Student: The target is the PTS sugar transporter subunit IIA from Mycoplasmopsis pullorum.

Target sequence: MVNLRKLVHADSIFLNVDVSDYQDALSFIAQKFYEKGYVEDSERFFKALMYREDVMSTALSGGIALPHGISSTVLKPTLGIFILNTGVDWNALDDQPVNVIFALALNKEDRDLQIDALQELALCSLDNNFLNDLLAAKSADDVLNIFDEIDEKVIF

Starting minibinder: MLSEKEKMKESMLKENKKAAKKIMEGPRSNRTEEETEEEEDQKDVAATALVMKMLQRLVAIIKKIEDDDSGKDDDERRRRRRRRRRRQ

The two are predicted to dock like this:
Amino acid sequence: MVNLRKLVHADSIFLNVDVSDYQDALSFIAQKFYEKGYVEDSERFFKALMYREDVMSTALSGGIALPHGISSTVLKPTLGIFILNTGVDWNALDDQPVNVIFALALNKEDRDLQIDALQELALCSLDNNFLNDLLAAKSADDVLNIFDEIDEKVIF
Amino acid sequence: MLSEKEKMKESMLKENKKAAKKIMEGPRSNRTEEETEEEEDQKDVAATALVMKMLQRLVAIIKKIEDDDSGKDDDERRRRRRRRRRRQ
């Protein structure tokens, strides 16, 4: 079980995002991760995201996408949260536009973490309360609190 | 006391992770450093694409099951109302 909260940072949360399509979204993600110091090269990280996306869409049913890239340009393991004002087409199986983006940036030494993070994010996406809370979030602190609650959900 | 849905989710995730690791840890050819890095990139992308394909299917299946379960009570009430209207 991966602790997603350790990958989320206050500066990796972006609310009220406007992008025109999924390629614009990937470019925006790469630029923001570069600006925040999570990746050292925006163009190389964008190409890593596109290289993965071109093989098969990262969209999940229910308005979510999980764009991800393993790249030597990644300086800090990061889960970015991007909440879109207007959903964009991402070739999802249910044909729903994507409103929430969970973007993963990991270095090559963190390959196992990427698989675990993708699986945990998919499981979280099945919880409608989790998604509704994210869509209602008004600050980065709101989002951080949502991820703190996931970390505290241990069932014995 | 896991439900059948939870047992299915755990089983699929375990198999998916095992398959992805097999792709990433597969045999290496005798290559230069540049060829090895490109081969690793291809394996990384293949592994995460495999993971995402199963996750897309898992999420779609679970959401369909939940829609069917939730709709049974509402559909039953709506069918009772429709039958009453038809008798009039």
């Amino acid at each position: 079980m991966v602790n997603l909260r350790k990958l989320v940072h206050a500066d990796s949360i972006f609310l009220n995002v406007d992008v025109s399509d999924y390629q614009d979204a990937l470019s925006f993600i790469a630029q923001k991760f570069y600006e925040k110091g999570y990746v050292e090269d925006s163009e190389r990280f964008f190409k890593a995201l596109m290289y993965r996306e071109d093989v098969m869409s990262t969209a999940l049913s229910g308005g979510i996408a999980l764009p991800h890239g393993i790249s030597s340009t990644v300086l800090k393991p990061t889960l970015g949260i991007f909440i879109l004002n207007t959903g964009v087409d991402w070739n999802a199986l249910d044909d729903q536009p994507v409103n929430v983006i969970f973007a993963l940036a990991l270095n090559k030494e963190d390959r196992d973490l990427q698989i675990d993070a993708l699986q945990e994010l998919a499981l979280c996406s099945l919880d409608n309360n989790f998604l509704n809370d994210l869509l209602a979030a008004k600050s980065a602190d709101d989002v951080l609190n949502i991820f703190d609650e996931i970390d505290e959900k241990v069932i014995f | 006391m896991l439900s059948e849905k939870e047992k299915m989710k755990e089983s699929m995730l375990k198999e998916n992770k095992k398959a992805a690791k097999k792709i990433m840890e597969g045999p290496r050819s005798n290559r230069t450093e540049e060829e090895t890095e490109e081969e690793e990139d291809q394996k990384d992308v293949a592994a995460t694409a495999l993971v995402m394909k199963m996750l897309q299917r898992l999420v779609a299946i679970i959401k369909k099951i939940e829609d069917d379960d939730s709709g049974k009570d509402d559909d039953e009430r709506r069918r009772r109302r429709r039958r009453r209207r038809r008798r009039q």

Every structure and outcome here is computed, with nothing measured in a lab.

The first round is K53E/L55I. Binder K53 rests against target M56, and binder L55 against target L118, Q119 and A122. What happens?

Tutor: Computed binding goes down. E53 still meets target M56, but I55 trades L118 for L60, and binder Q56 loses a backbone hydrogen bond to target S57. Isoleucine branches close to the backbone and may fit less well, though the charge reversal could also matter.

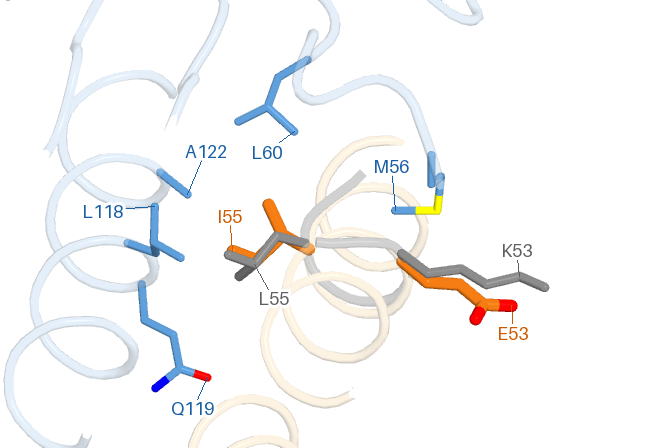
L55I and K53E near target M56, L60, L118, Q119 and A122, with old side chains gray, new ones orange and target residues blue. Only one of the repeated predictions is pictured each time, with dashes for its possible hydrogen bonds; a bond that most other predictions lack is treated as absent in the text.

Student: What about E10R/T48S? Binder E10 has no lasting contact, while T48 hydrogen-bonds to target R52 and H68 and lies against H68, Q114 and L118.

Tutor: The modelled interface improves, and both changes are kept. S48 retains both hydrogen bonds while leaving Q114 and L118. New backbone hydrogen bonds link binder L13 to target Q119 and binder D44 to target Q114, and binder E37 pairs with target K108. Losing a methyl may let the helix settle, but R10, despite making no steady contact, could contribute.

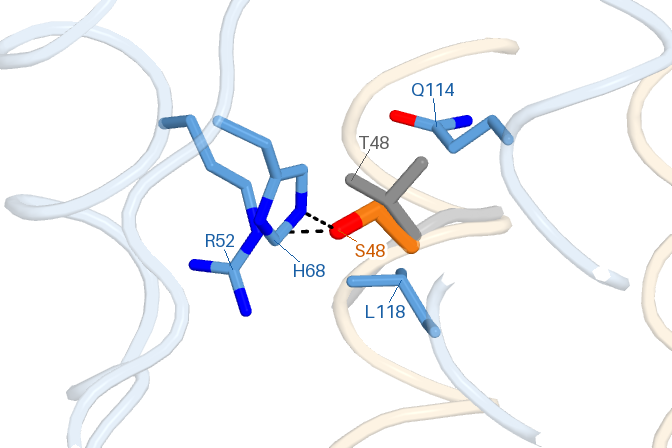
T48S with target R52, H68, Q114 and L118.

Student: And K53P/Q56E? Binder K53 touches target M56, and Q56 hydrogen-bonds to the backbone of target S57 and A59.

Tutor: This is predicted to destabilize the complex. P53 keeps its contact, while E56 switches to target S61 and L93. Glutamate lacks glutamine's hydrogen-bond donor and proline strains helices, so either could be responsible.

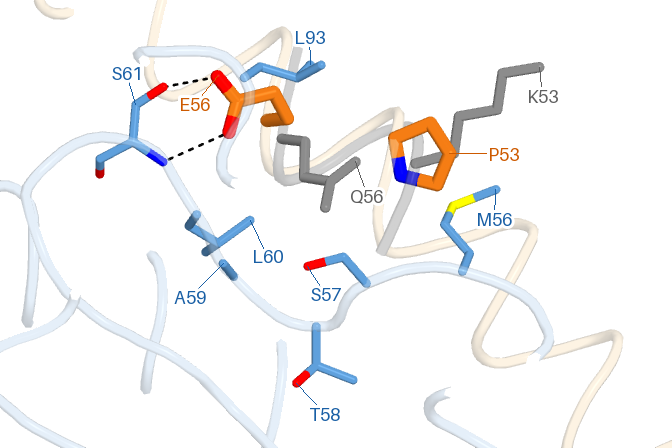
Q56E and K53P beside the target loop from M56 to S61, and L93.

Student: How does D44E/K63I fare? Binder D44 touches target I70, forms a salt bridge with R111 and bonds to Q114. Binder K63 lies on target S61 and G62.

Tutor: Predicted binding is reduced. E44 still touches I70 and R111 but loses the salt bridge and hydrogen bond, and I63 keeps only S61. These losses may explain the drop, without showing which change causes it.

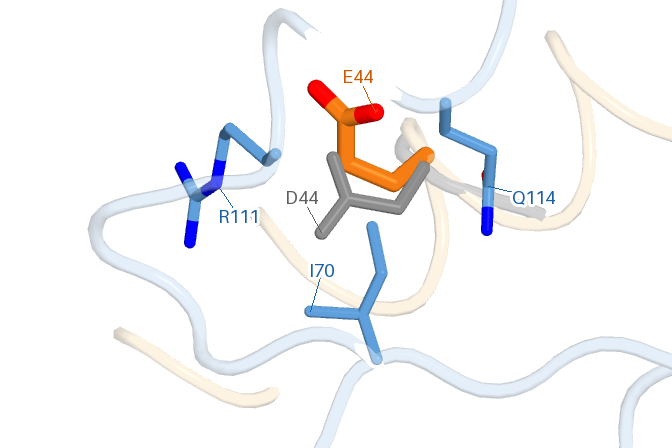
D44E with target I70, R111 and Q114.

Student: Next is V51F/R87E. Binder V51 sits against target I115 and L118, and R87 has no regular partner. The result?

Tutor: The modelled interface deteriorates. E87 finds no partner either. F51 extends to target Q119, which loses its hydrogen bonds with binder L13 and N16. The ring probably crowds that spot.

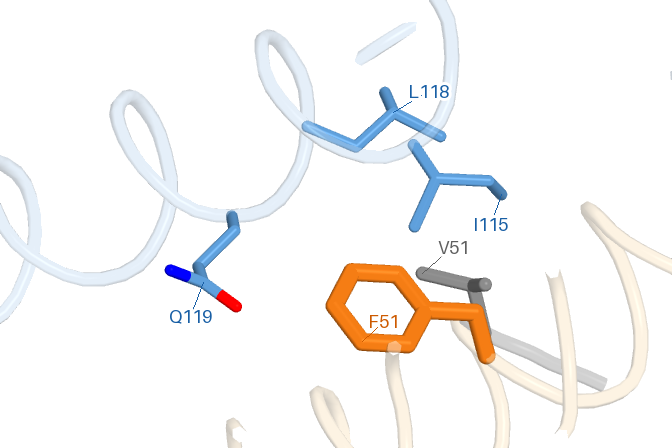
V51F with target I115, L118 and Q119.

Student: What does K53I/L55F do? Binder K53 meets target M56, and L55 nestles among target L118, Q119 and A122.

Tutor: It is expected to reduce affinity. I53 stays on M56. F55 leaves L118 and Q119 for target L60, L123 and L126, and binder V51 and M52 also lose L118. The larger side chain may disturb its neighbours' packing.

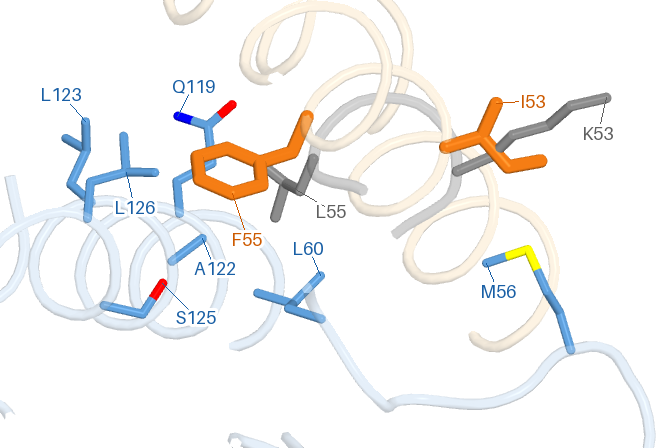
L55F and K53I with target M56, L60, Q119, A122, L123, S125 and L126.

Student: And V51Y/Q56T? Binder V51 touches target I115 and L118, while Q56 bonds to the target's S57 and A59 backbone.

Tutor: Computed binding falls. Y51 of the binder hydrogen-bonds to target Q119, but binder L13 and N16 lose their bonds to it, as with phenylalanine. T56 touches only target L93, apparently too short to replace glutamine's bonds.

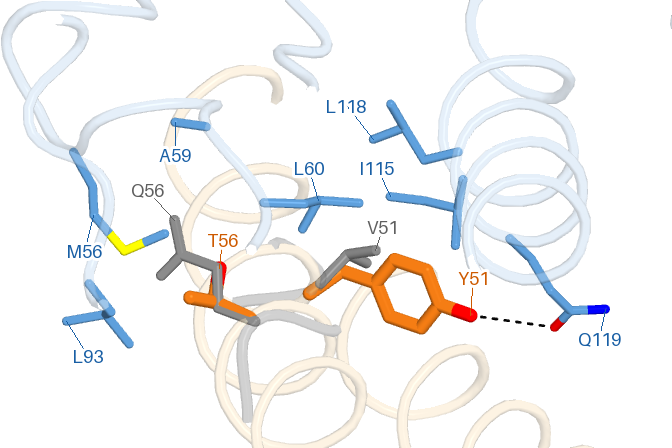
Q56T and V51Y with target M56, A59, L60, L93, I115, L118 and Q119.

Student: Binder E40 and D41 form salt bridges with target R111 and K108, respectively. What comes of E40Y/D41E?

Tutor: Predicted binding is essentially unchanged, so the best design so far stays. Y40 only grazes R111, and E41 just brushes target Y51. Both bridges disappear, suggesting that they contribute little, perhaps because water competes for these charges.

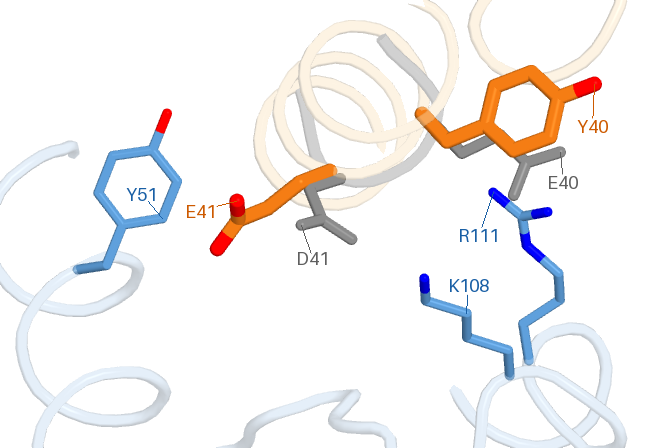
D41E and E40Y with target Y51, K108 and R111.

Student: How about M24L/A49W? Binder M24 rests on target R111 and I115, while A49 skims target R52, V55 and M56.

Tutor: Computed binding stays about level, and neither change is kept. W49 lies against target V55 and M56, while L24 hardly reaches I115. The gain and loss may cancel, or neither may matter much.

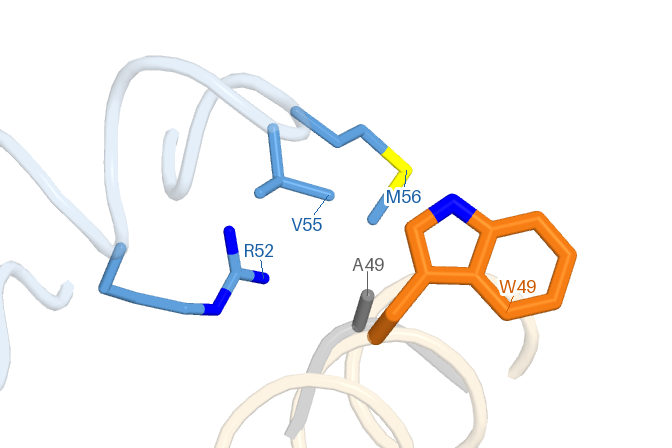
A49W with target R52, V55 and M56.

Student: Now E37K/D44E. Binder E37 pairs with target K108, and D44 contacts target I70, R111 and Q114. What is predicted?

Tutor: The pair destabilizes the modelled complex. E44 holds the R111 salt bridge this time, though not the Q114 bond, and K37 loses K108. Putting a positive charge near that lysine is a plausible cost.

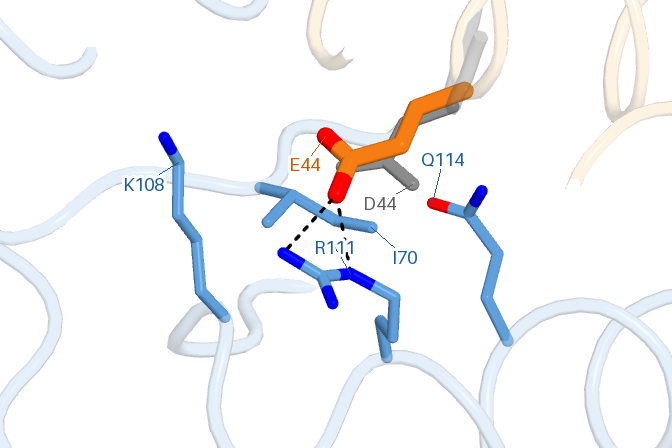
D44E with target I70, K108, R111 and Q114.

Student: What of S48T/L55I? Binder S48 bonds to target R52 and H68, and L55 touches target L118, Q119 and A122.

Tutor: Predicted binding is reduced. T48 keeps both bonds and I55 adds target L60, but binder A20 loses target I115 and binder M52 loses L118. Branching near the backbone at either position may shift the helix unfavorably.

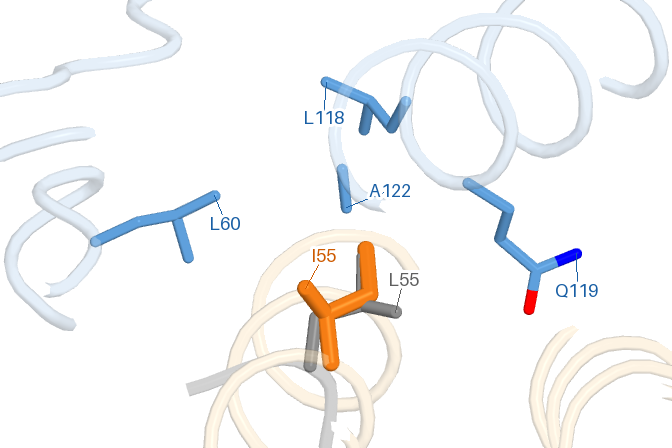
L55I with target L60, L118, Q119 and A122.

Student: And N16S/D41V? Binder N16 hydrogen-bonds to target Q119, and D41 pairs with target K108.

Tutor: Computed binding goes up, making this the best design so far. S16 preserves the Q119 bond, and V41 gives up the salt bridge to sit against target Y51. A nonpolar side chain plausibly suits that aromatic ring, although serine may share the credit.

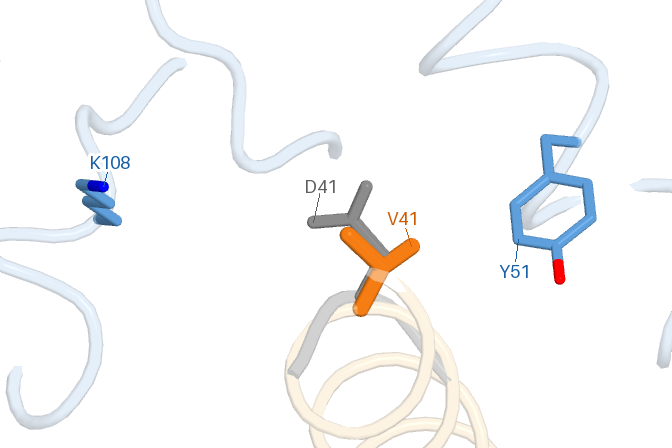
D41V with target Y51 and K108.

Student: What follows from S48E/Q56L? Binder S48 bonds to target R52 and H68, while Q56 bonds to the target's S57 and A59 backbone and touches L60.

Tutor: Predicted binding drops sharply. The binder can no longer be placed reliably, so there are no contacts to interpret. Glutamate may be too large for serine's site, and leucine's side chain cannot hydrogen-bond to the loop.

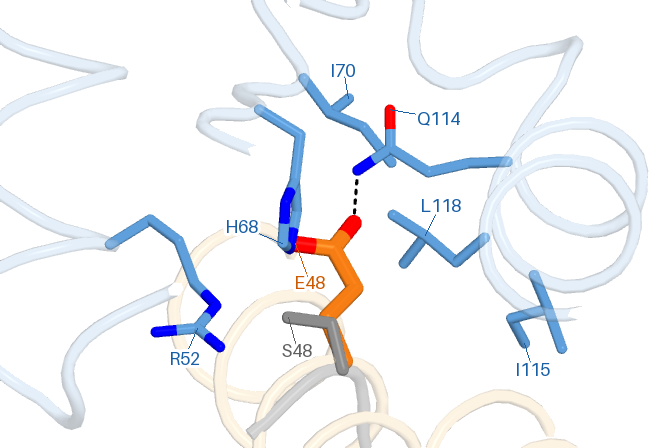
S48E with target R52, H68, I70, Q114, I115 and L118.

Student: And L13E/Q56H? Binder L13 lies against target Q119 and L123, with a backbone bond to Q119, and Q56 holds the target loop at S57, A59 and L60.

Tutor: The modelled interface deteriorates greatly. E13 loses L123 and the Q119 bond. H56 touches target L60 and L93 but makes no backbone bonds. Weakening two separate anchors probably explains the size of the loss.

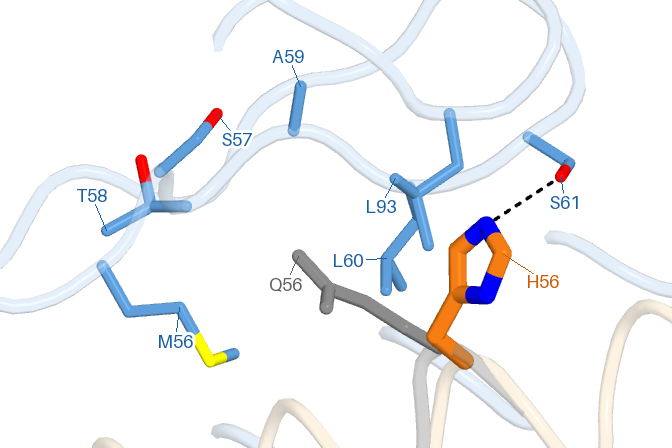
Q56H beside the target loop from M56 to S61, and L93.

Student: How does V59F/E66S turn out? Binder V59 contacts target L60, S61 and L126, which binder E66 only just reaches.

Tutor: It is expected to reduce affinity. F59 adds target I64, A122 and S125, while S66 has no stable contact. The contacts don't explain the drop; touching more residues need not mean fitting better.

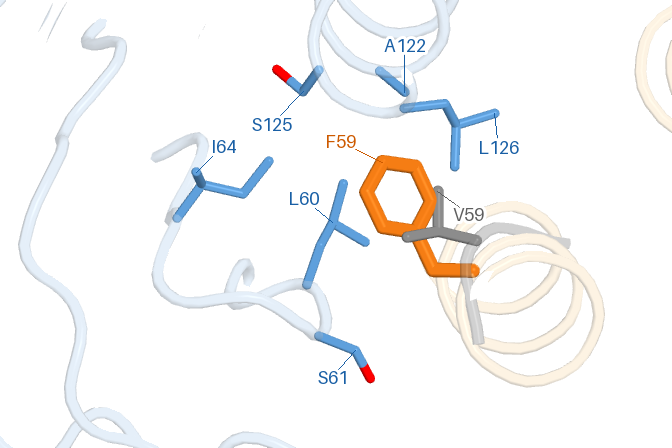
V59F with target L60, S61, I64, A122, S125 and L126.

Student: What about L13K/A47V? Binder L13 holds target Q119 and L123, and A47 grazes target I115.

Tutor: Computed binding goes down. K13 keeps L123 and gains a salt bridge with target E120, but loses Q119. V47 presses on I115, which binder A20 no longer touches. With either charge at position 13 the Q119 bond is gone, hinting that leucine fits better.

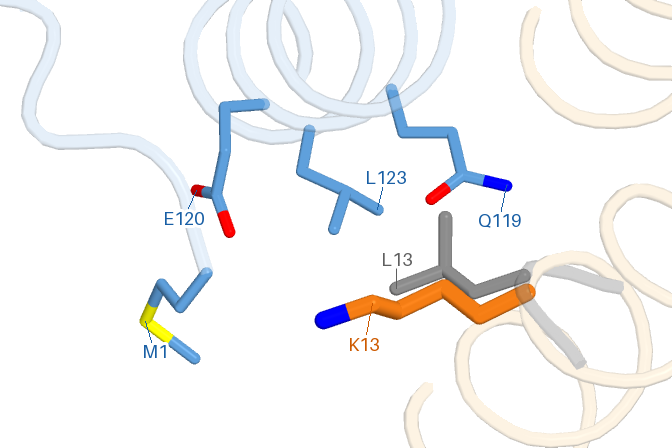
L13K with target M1, Q119, E120 and L123.

Student: And E40L/D44E? Binder E40 and D44 both form salt bridges with target R111, and D44 also touches target I70.

Tutor: This is predicted to stabilize the complex, and both changes carry forward. L40 lies against R111, while E44 keeps the salt bridge and I70. D44E also appears in two losing rounds, so its effect may depend on its company. Here, perhaps, one acid suffices for the arginine while leucine covers its nonpolar stem.

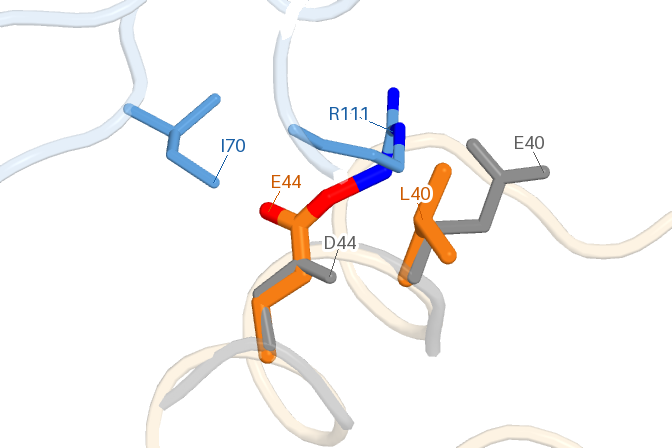
D44E and E40L with target I70 and R111.

Student: What happens with A46M/I62V? Binder A46 has no consistent contact, and I62 rests on target L126.

Tutor: Predicted binding is reduced. M46 barely reaches target V55, V62 still touches L126, and binder L40 loses target R111. Valine may cover L126 less fully, but the contacts give no clear cause.

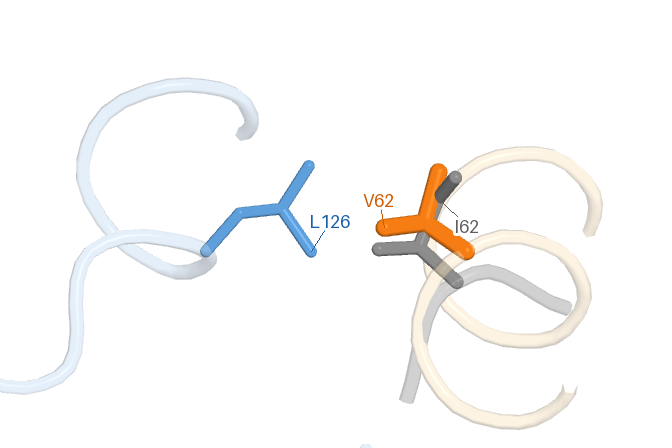
I62V with target L126.

Student: Which design is best overall?

Tutor: The one carrying E10R/N16S/E40L/D41V/D44E/T48S. Its predicted binding is far better than the start's, and its interface is modelled with confidence.

Final sequence: MLSEKEKMKRSMLKESKKAAKKIMEGPRSNRTEEETEEELVQKEVAASALVMKMLQRLVAIIKKIEDDDSGKDDDERRRRRRRRRRRQ

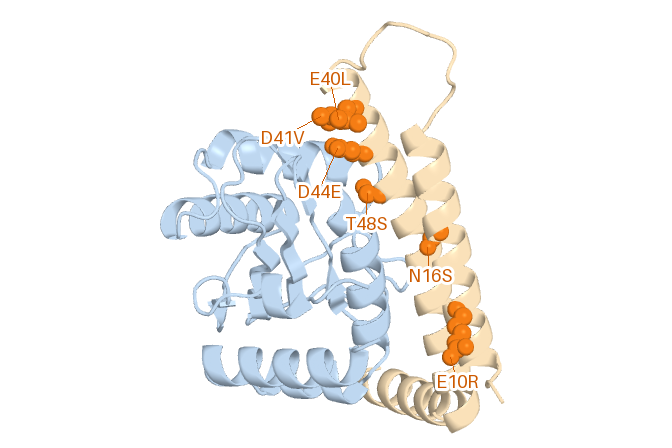
The final complex, with the target pale blue, the binder pale orange and side chains that differ from the start as orange spheres.

Student: So what does this target want from a binder?

Tutor: Changes come in pairs, so single-position preferences are inferences. The predictions favor moderately sized nonpolar side chains along the target's I115 to L126 stretch: binder L13, V51, L55, V59 and I62, with M52 reaching toward target T58, L60 and L66.

They also favor specific polar partners: binder S48 for target R52 and H68, Q56 for the target's S57 and A59 backbone, and S16 for target Q119. Nearby, the favored design pairs binder E37 with target K108 and E44 with target R111, and uses nonpolar L40 and V41 against target R111 and Y51.

The predictions argue against aromatic rings at binder positions 51, 55 and 59, isoleucine at 55, a charge at 13, lysine at 37, enlarging S48 and replacing Q56.